# A helical minibinder against a plant SKP1-like protein

A lone cysteine sits among the hydrophobic and charged side chains of the binding site on this SKP1-like protein from flowering plants. The structures and effects described here all come from a structural model, so they are plausible predictions that no measurement has confirmed.

Target sequence: MASKKITLKSSEGEAFEVEEAVAVQSETIKHMIEDDCVDNGIPLPNMSSKILAMVIEYCNKHKDVAANSNNGEDQDLKAWDTDFAKVDQATLVDLILSANYLNIKSLLDLTCQAVADMIKGKSPEEIRMTFNIKNDFTPEEEEAIRNENRWAFE

Starting binder sequence: QPSIQSLLNRFLEKLPDFINVADKKSSKAEMEAALKELKEFRDEVRELIEEDDDEDDDEDQRILKVMLIVFKRLAKKIKKNLEELSSQ

The two are predicted to dock like this:
């Protein structure tokens, strides 16, 4: 089988050539290839070169999983995934949004779990600091939200 | 109409509870209540962030979208746990 190359273009205009097997892990890109919409490369205007390179690295690592995977070598891949997801909050936000846009389910699951792990055990104030979110509520409004439990017992 | 910031802050107050419900062996009532509130949040976020209405509030909107994505995964996990409890 001849390997077809797909060109992906970052928001900065940088071109990345990837094997078709790498590109089709994205359902979004797969549909563009099926619709023959790849003549001058696929522009990804919301993805920086840094994030696109990371997504390609993930997809490259995982390109053979669906073809011949069983549970025998999943331990090495799980360790790789764990290390891959050890990124700062800003990068993790970019990755989850990119995985969602590109519809790469396994990457989305990995990055969503990393966000949940980052949040687990933190107070609302700590979460706001982690994500740089301003608190617009008065203390009274915060207490009202916390005490809104009627839905739990009807 | 609530702002993106107010919606984020409202949900952050309850976020740890949703994670705990998803991770622990919670009661049927707790799981059903969490699913209902997560669905209401989803509906509020969708109404605020129309799918093709890309405002210029990038950072707060991006975080809200991330939270919605995370909440969808939490809801799926809670739903699966609830189905397992019902099949006993």
């Amino acid at each position: 089988m001849a390997s077809k190359k797909i060109t992906l273009k970052s928001s900065e205009g940088e071109a990345f050539e990837v094997e078709e097997a790498v590109a089709v892990q994205s359902e979004t890109i797969k549909h563009m290839i099926e619709d023959d919409c790849v003549d001058n490369g696929i522009p990804l205007p919301n993805m920086s070169s840094k994030i696109l390179a990371m997504v390609i690295e993930y997809c490259n690592k995982h390109k053979d999983v669906a073809a011949n995977s069983n549970n025998g070598e999943d331990q090495d891949l799980k360790a790789w995934d764990t290390d891959f997801a050890k990124v700062d909050q800003a990068t993790l936000v970019d990755l989850i949004l990119s995985a969602n846009y590109l519809n790469i389910k396994s990457l989305l699951d990995l990055t969503c779990q990393a966000v949940a792990d980052m949040i687990k055990g933190k107070s609302p104030e700590e979460i706001r600091m982690t994500f740089n979110i301003k608190n617009d509520f008065t203390p009274e409004e915060e207490e009202a939200i916390r005490n809104e439990n009627r839905w739990a017992f009807e | 109409q609530p702002s993106i910031q107010s919606l984020l802050n409202r949900f952050l107050e309850k976020l740890p509870d949703f994670i705990n419900v998803a991770d622990k062996k919670s009661s049927k009532a707790e799981m059903e209540a969490a699913l209902k509130e997560l669905k209401e949040f989803r509906d509020e976020v969708r109404e605020l962030i129309e799918e093709d209405d890309d405002e210029d509030d990038d950072e707060d909107q991006r975080i809200l979208k991330v939270m919605l994505i995370v909440f969808k995964r939490l809801a799926k996990k809670i739903k699966k746990n609830l189905e397992e409890l019902s099949s006993q």

The binder has 88 residues and meets the target mainly through helices 1 and 3. Helix 3 runs across the target's V93, I96, L97 and L108 to that cysteine, C112. Helix 1 lies against the target's I119, I127 and R128 and the loop from I133 to F137. Every substitution is in the binder, and each design is compared with its parent, the best design up to that point.

## The contact faces of helices 1 and 3

N9Q and E13S in helix 1, together with K36W in helix 2, are predicted to weaken binding. In the parent, N9 hydrogen-bonds to the target's R128 and the backbone of K134, and rests against N135 and F137. The longer glutamine only packs against R128. The binder's E13 forms salt bridges with the target's R128 and R146, whereas the short, neutral serine just grazes P124. The new W36 finds no lasting partner, and the binder's R10 loses the target's F137. The thinner polar network is a likely cause, though no single substitution can be blamed. The parent stays.

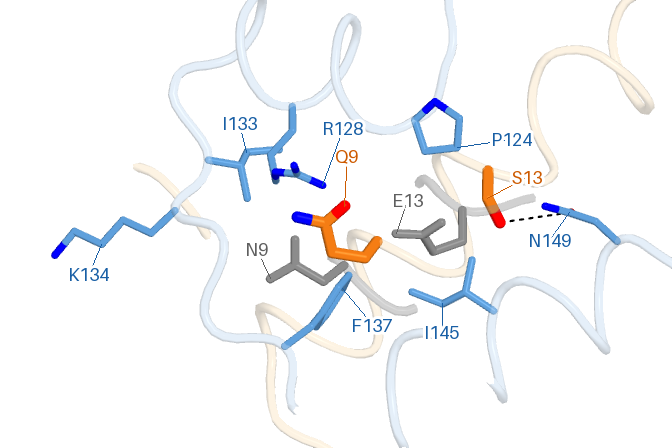
N9Q and E13S near the target's P124, R128, K134 and F137, with old side chains in gray, new ones in orange and target residues in blue. Only one of the repeated predictions is pictured each time, with dashes for its possible hydrogen bonds; the discussion ignores those that don't recur across predictions.

With I69W in helix 3, the design is expected to be a weaker binder. The isoleucine fits against the target's I96, N100 and L108. Tryptophan keeps N100 and L108 and reaches C112, but gives up I96. This suggests that a compact, branched side chain fills the spot better than a broad, rigid ring, and I69 is kept.

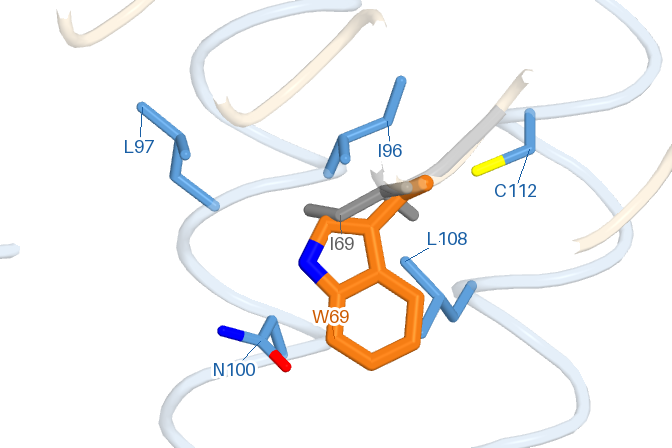
I69W with the target's I96, L97, N100, L108 and C112.

## Helix 2 and the target's tail

E37G in helix 2 is predicted to be harmless. The glutamate has no stable contact with the target, and glycine only brushes W151 near the target's C-terminus. With little to lose at the interface, removing the side chain appears to matter little. The parent is unchanged.

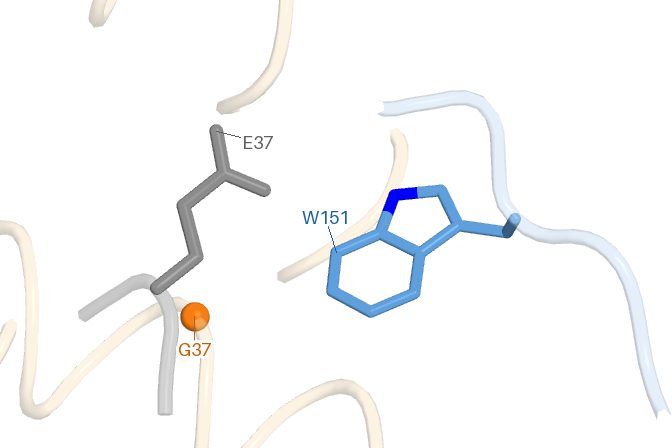
E37G beside the target's W151.

Next door, K36E is predicted to leave binding about where it is. The lysine skims the target's W151 and the glutamate has no steady partner, while the binder's E30 picks up a contact with the target's F153. Tolerance of a charge reversal suggests that position 36 lies outside the working interface. The substitution is not carried forward.

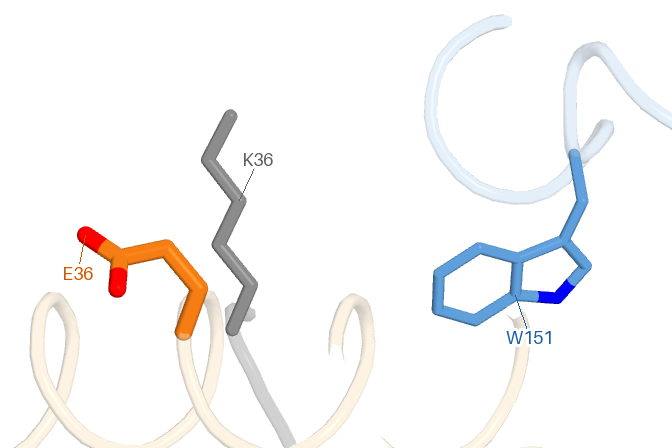
K36E beside the target's W151.

## The target's F131 and the loop that follows

The combination of Q5G in helix 1, A34L in helix 2 and I63S in helix 3 is predicted to destabilize the complex severely. In the parent, Q5 lies against the target's K134 and D136, A34 has no steady target contact, and I63 packs on the target's V93 and F131. The altered binder cannot be placed on the target with confidence, so its contacts are unknown. A small polar serine is a poor match for that hydrophobic patch, but glycine could also loosen helix 1, and leucine could crowd the binder's own fold. All three are dropped.

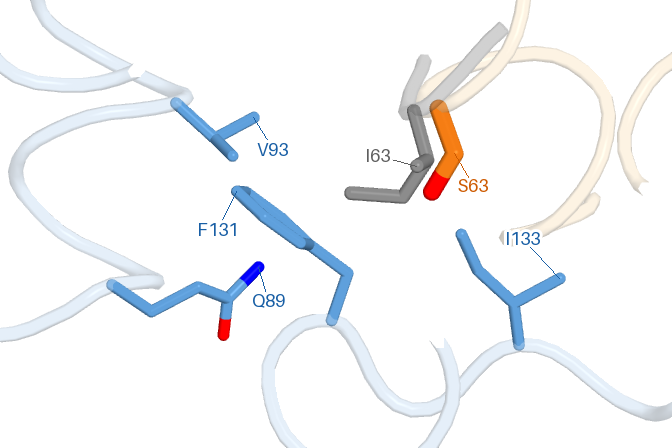
I63S with the target's Q89, V93, F131 and I133.

R10F in helix 1 is expected to bind about as well as the parent. The arginine lies along the target's F137 and I145, while the phenylalanine settles on neither. The binder's N9 also loses F137 and its hydrogen bond to the K134 backbone, and E13 loses its salt bridge to the target's R128. The contacts do not explain why these losses cost so little, and they caution against treating any one of these links as essential. R10 remains.

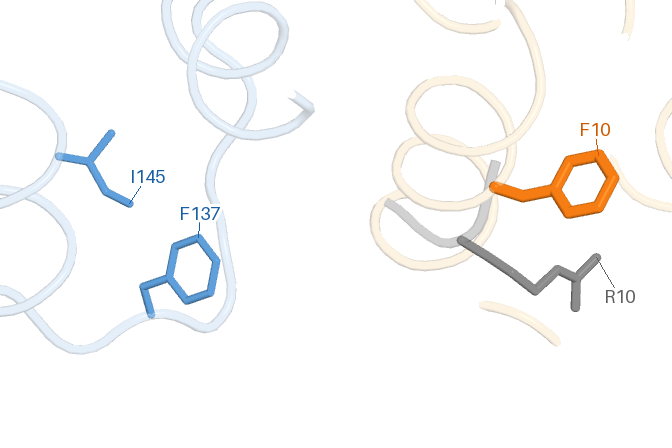
R10F near the target's F137 and I145.

## Around C112 and along the rim

R73Y in helix 3 is predicted to strengthen binding. The arginine packs on the target's L108 and C112 and forms a salt bridge with D109. Tyrosine lies across D109, C112 and Q113 and hydrogen-bonds to Q113. Its neighbors gain contacts too: the binder's K76 takes over the salt bridge to D109, and K77 hydrogen-bonds to Q113. A flat ring with a polar tip seems well suited to a cysteine flanked by polar residues, especially when a lysine can supply the lost charge pairing. This design becomes the parent.

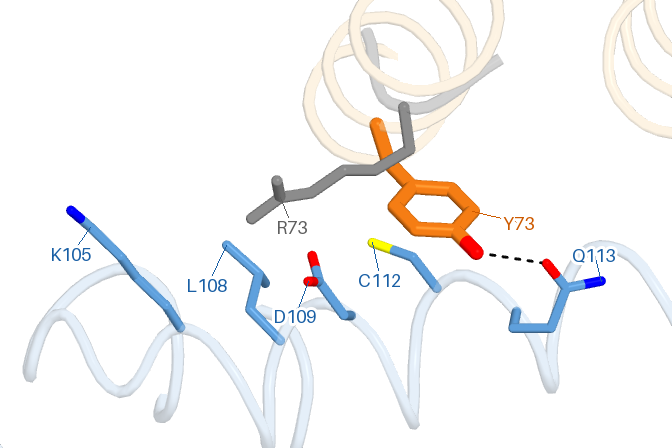
R73Y with the target's K105, L108, D109, C112 and Q113.

N9A in helix 1, E37T in helix 2 and Y73N in helix 3 are together predicted to be harmful. In this parent, N9 hydrogen-bonds to the target's R128, D136 and K134 backbone. Alanine cannot do so, and simply packs against F137 and I145. Threonine loses the contact that E37 now makes with the target's W151. Asparagine at 73 touches the target's C112 and hydrogen-bonds to D109, but no longer reaches Q113. The binder's Q5 also lets go of the target's K134, and E13 loses its salt bridge to R128. The losses at 9 and 73 are the likelier causes, though they cannot be separated, and none of the substitutions is kept.

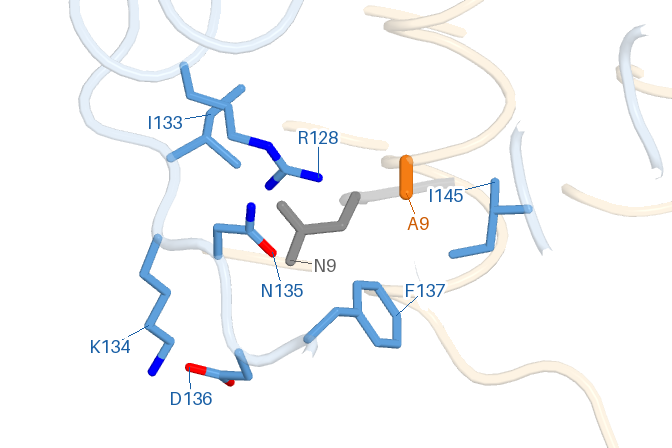
N9A with the target's R128, K134, D136, F137 and I145.

For K14N in helix 1, A29M in helix 2 and K77R in helix 3, the predicted net effect on binding is neutral. K14 packs on the target's N149, whereas asparagine only grazes N149 and W151. Neither residue at 29 holds a target contact, and arginine at 77 preserves the lysine's hydrogen bond to the target's Q113. The binder's Q5 and N9 lose their hydrogen bonds to the target's K134 backbone without evident cost. These look like peripheral or conservative changes, and the parent stands.

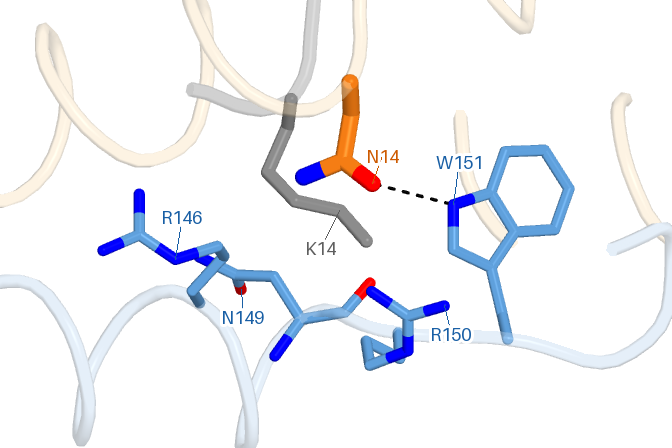
K14N near the target's R146, N149, R150 and W151.

E37S in helix 2 is predicted to be harmless. Serine gives up the glutamate's packing against the target's W151 and gains no steady contact in return. Taken with the glycine variant, this suggests that touching the target's tail from here adds little. E37 stays.

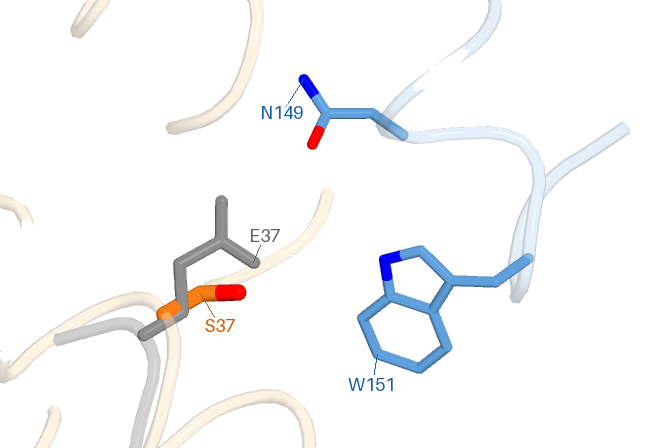
E37S near the target's N149 and W151.

Y73L in helix 3 is expected to make a much weaker binder. Of the target residues that tyrosine covers, leucine retains only C112, losing D109 and the hydrogen bond to Q113. The binder's K76 no longer pairs with the target's D109, and K65 comes off L97. As this substitution is made alone, it shows that hydrophobicity is not enough at 73 in the model. Tyrosine's reach, ring and hydroxyl probably all contribute, and it is retained.

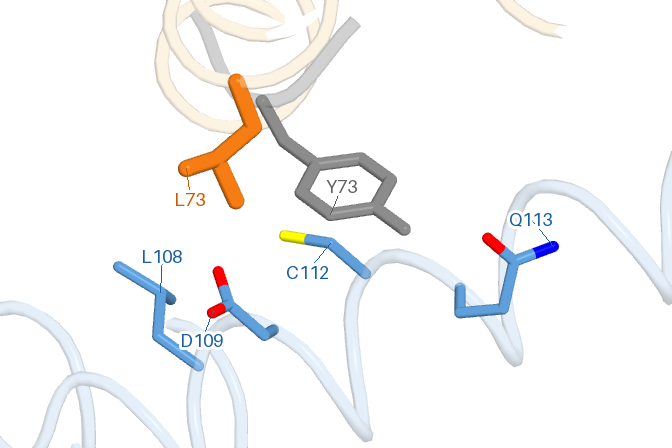
Y73L with the target's L108, D109, C112 and Q113.

## Along helix 1 and across the binder

S6R, L12F and D23E, all in helix 1, are predicted to stabilize the complex. S6 hardly reaches the target's D136 and F137. Arginine packs against both, hydrogen-bonds to the D136 backbone and forms a salt bridge with E141. Phenylalanine at 12 keeps leucine's contacts with the target's I127, R128 and I133 and adds F131, plausibly filling the hydrophobic patch more fully. Glutamate at 23 keeps the salt bridge to the target's K120 and extends to hydrogen-bond with Q113, although it remains close to the like-charged D117.

Meanwhile, the binder's Q5 loses its hydrogen bond to the target's K134 backbone, and K65 loses L97. Each substitution adds contacts, so the credit belongs to the set, and all three pass into the new parent.

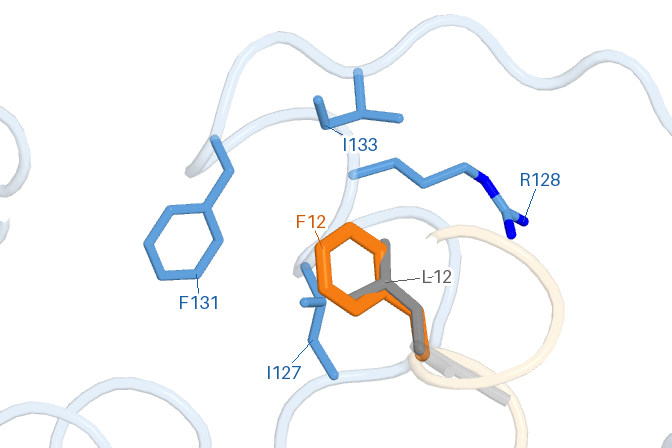
L12F with the target's I127, R128, F131 and I133.

V66A in helix 3 is predicted to make no real difference to binding. Valine touches the target's V93, I96 and L97. Alanine keeps V93 and L97, while the binder's I63 slips off V93. The contacts alone do not explain this tolerance, though alanine's preference for helices may offset the lost packing. The parent keeps V66.

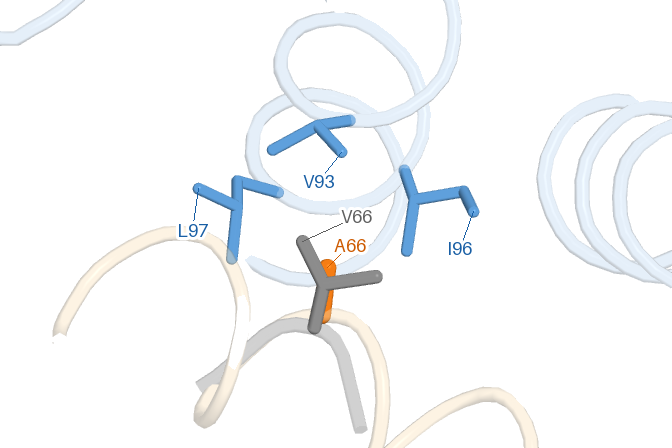
V66A with the target's V93, I96 and L97.

With A33S in helix 2, predicted binding is essentially unchanged. Neither side chain holds a contact with the target in this background, so the added hydroxyl apparently has nothing to help or disturb. The substitution is not adopted.

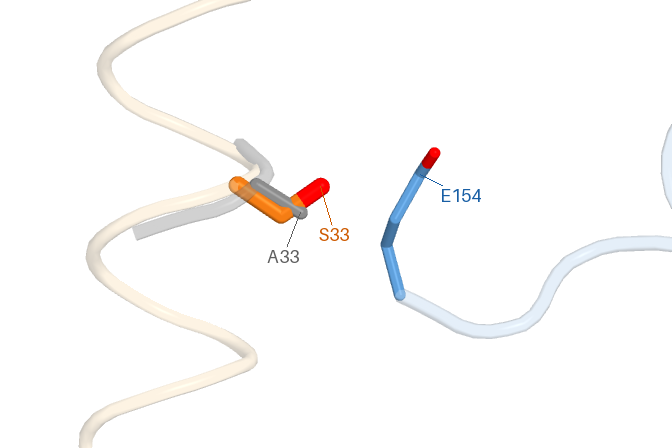
A33S near the target's E154.

K14Y and E23D in helix 1, combined with Y73T in helix 3, are predicted to weaken binding. K14 now forms a salt bridge with the target's E148, which tyrosine trades for packing on I145 and N149. The shorter aspartate at 23 still pairs with the target's K120 but loses Q113. Threonine at 73 touches only the target's C112, as leucine does. The binder's Q5 regains its hydrogen bond to the target's K134 backbone. The leucine result makes position 73 a reasonable suspect, but the other substitutions may share the cost. The parent is retained.

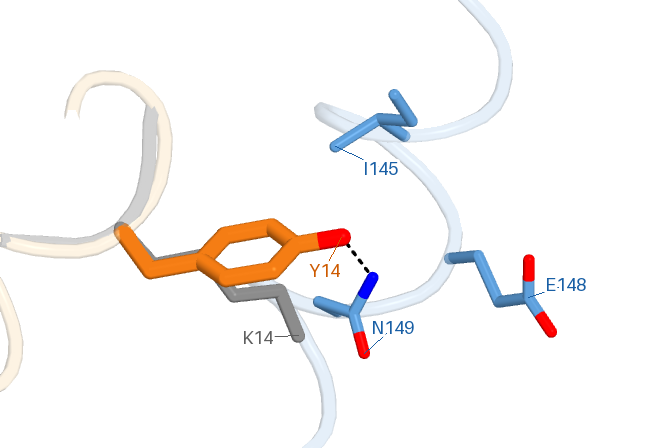
K14Y with the target's I145, E148 and N149.

## What the target wants from a binder

The best design carries S6R, L12F, D23E and R73Y. It is expected to be a far stronger binder than the starting design, and its interface is modelled with confidence.

Final binder sequence: QPSIQRLLNRFFEKLPDFINVAEKKSSKAEMEAALKELKEFRDEVRELIEEDDDEDDDEDQRILKVMLIVFKYLAKKIKKNLEELSSQ

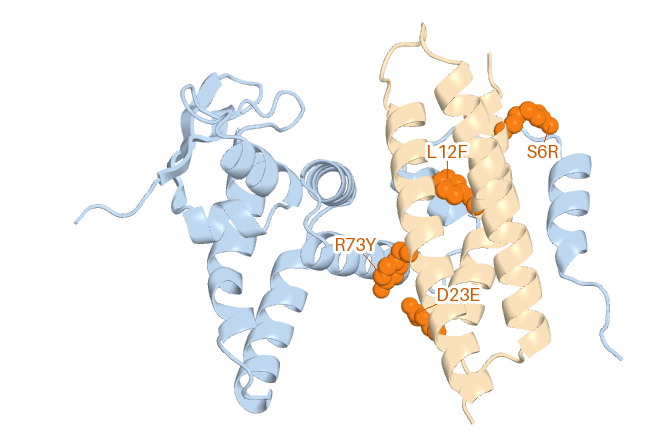
The whole final complex, with the target in pale blue, the binder in pale orange and the side chains that differ from the start as orange spheres.

The predictions favor a hydrophobic face shared by helices 1 and 3, edged with polar side chains long enough to reach their partners. The clearest preference is for tyrosine at binder position 73, lying over the target's C112 and hydrogen-bonding to Q113, with the binder's K76 and K77 engaging D109 and Q113. Isoleucine is preferred to tryptophan at 69, against the target's I96 and L108, while 66 accepts valine or alanine. The binder's F12, I63 and M67 gather around the target's F131, and L15 and I19 cover I119, although none of these is tested alone.

At the edges, the favored design has arginine at 6 for the target's E141, asparagine at 9 for the K134 to F137 loop, glutamate at 13 for R128 and R146, and glutamate at 23 for K120 and Q113. Support for these choices comes only from combined substitutions. The tested positions in helix 2 offer little predicted gain.

The predictions argue most directly against leucine at 73 and a bulky ring at 69. With less certainty, they also discourage other short side chains at 73, a small polar residue at 63, and stripping the polar contacts from 9 and 13 together.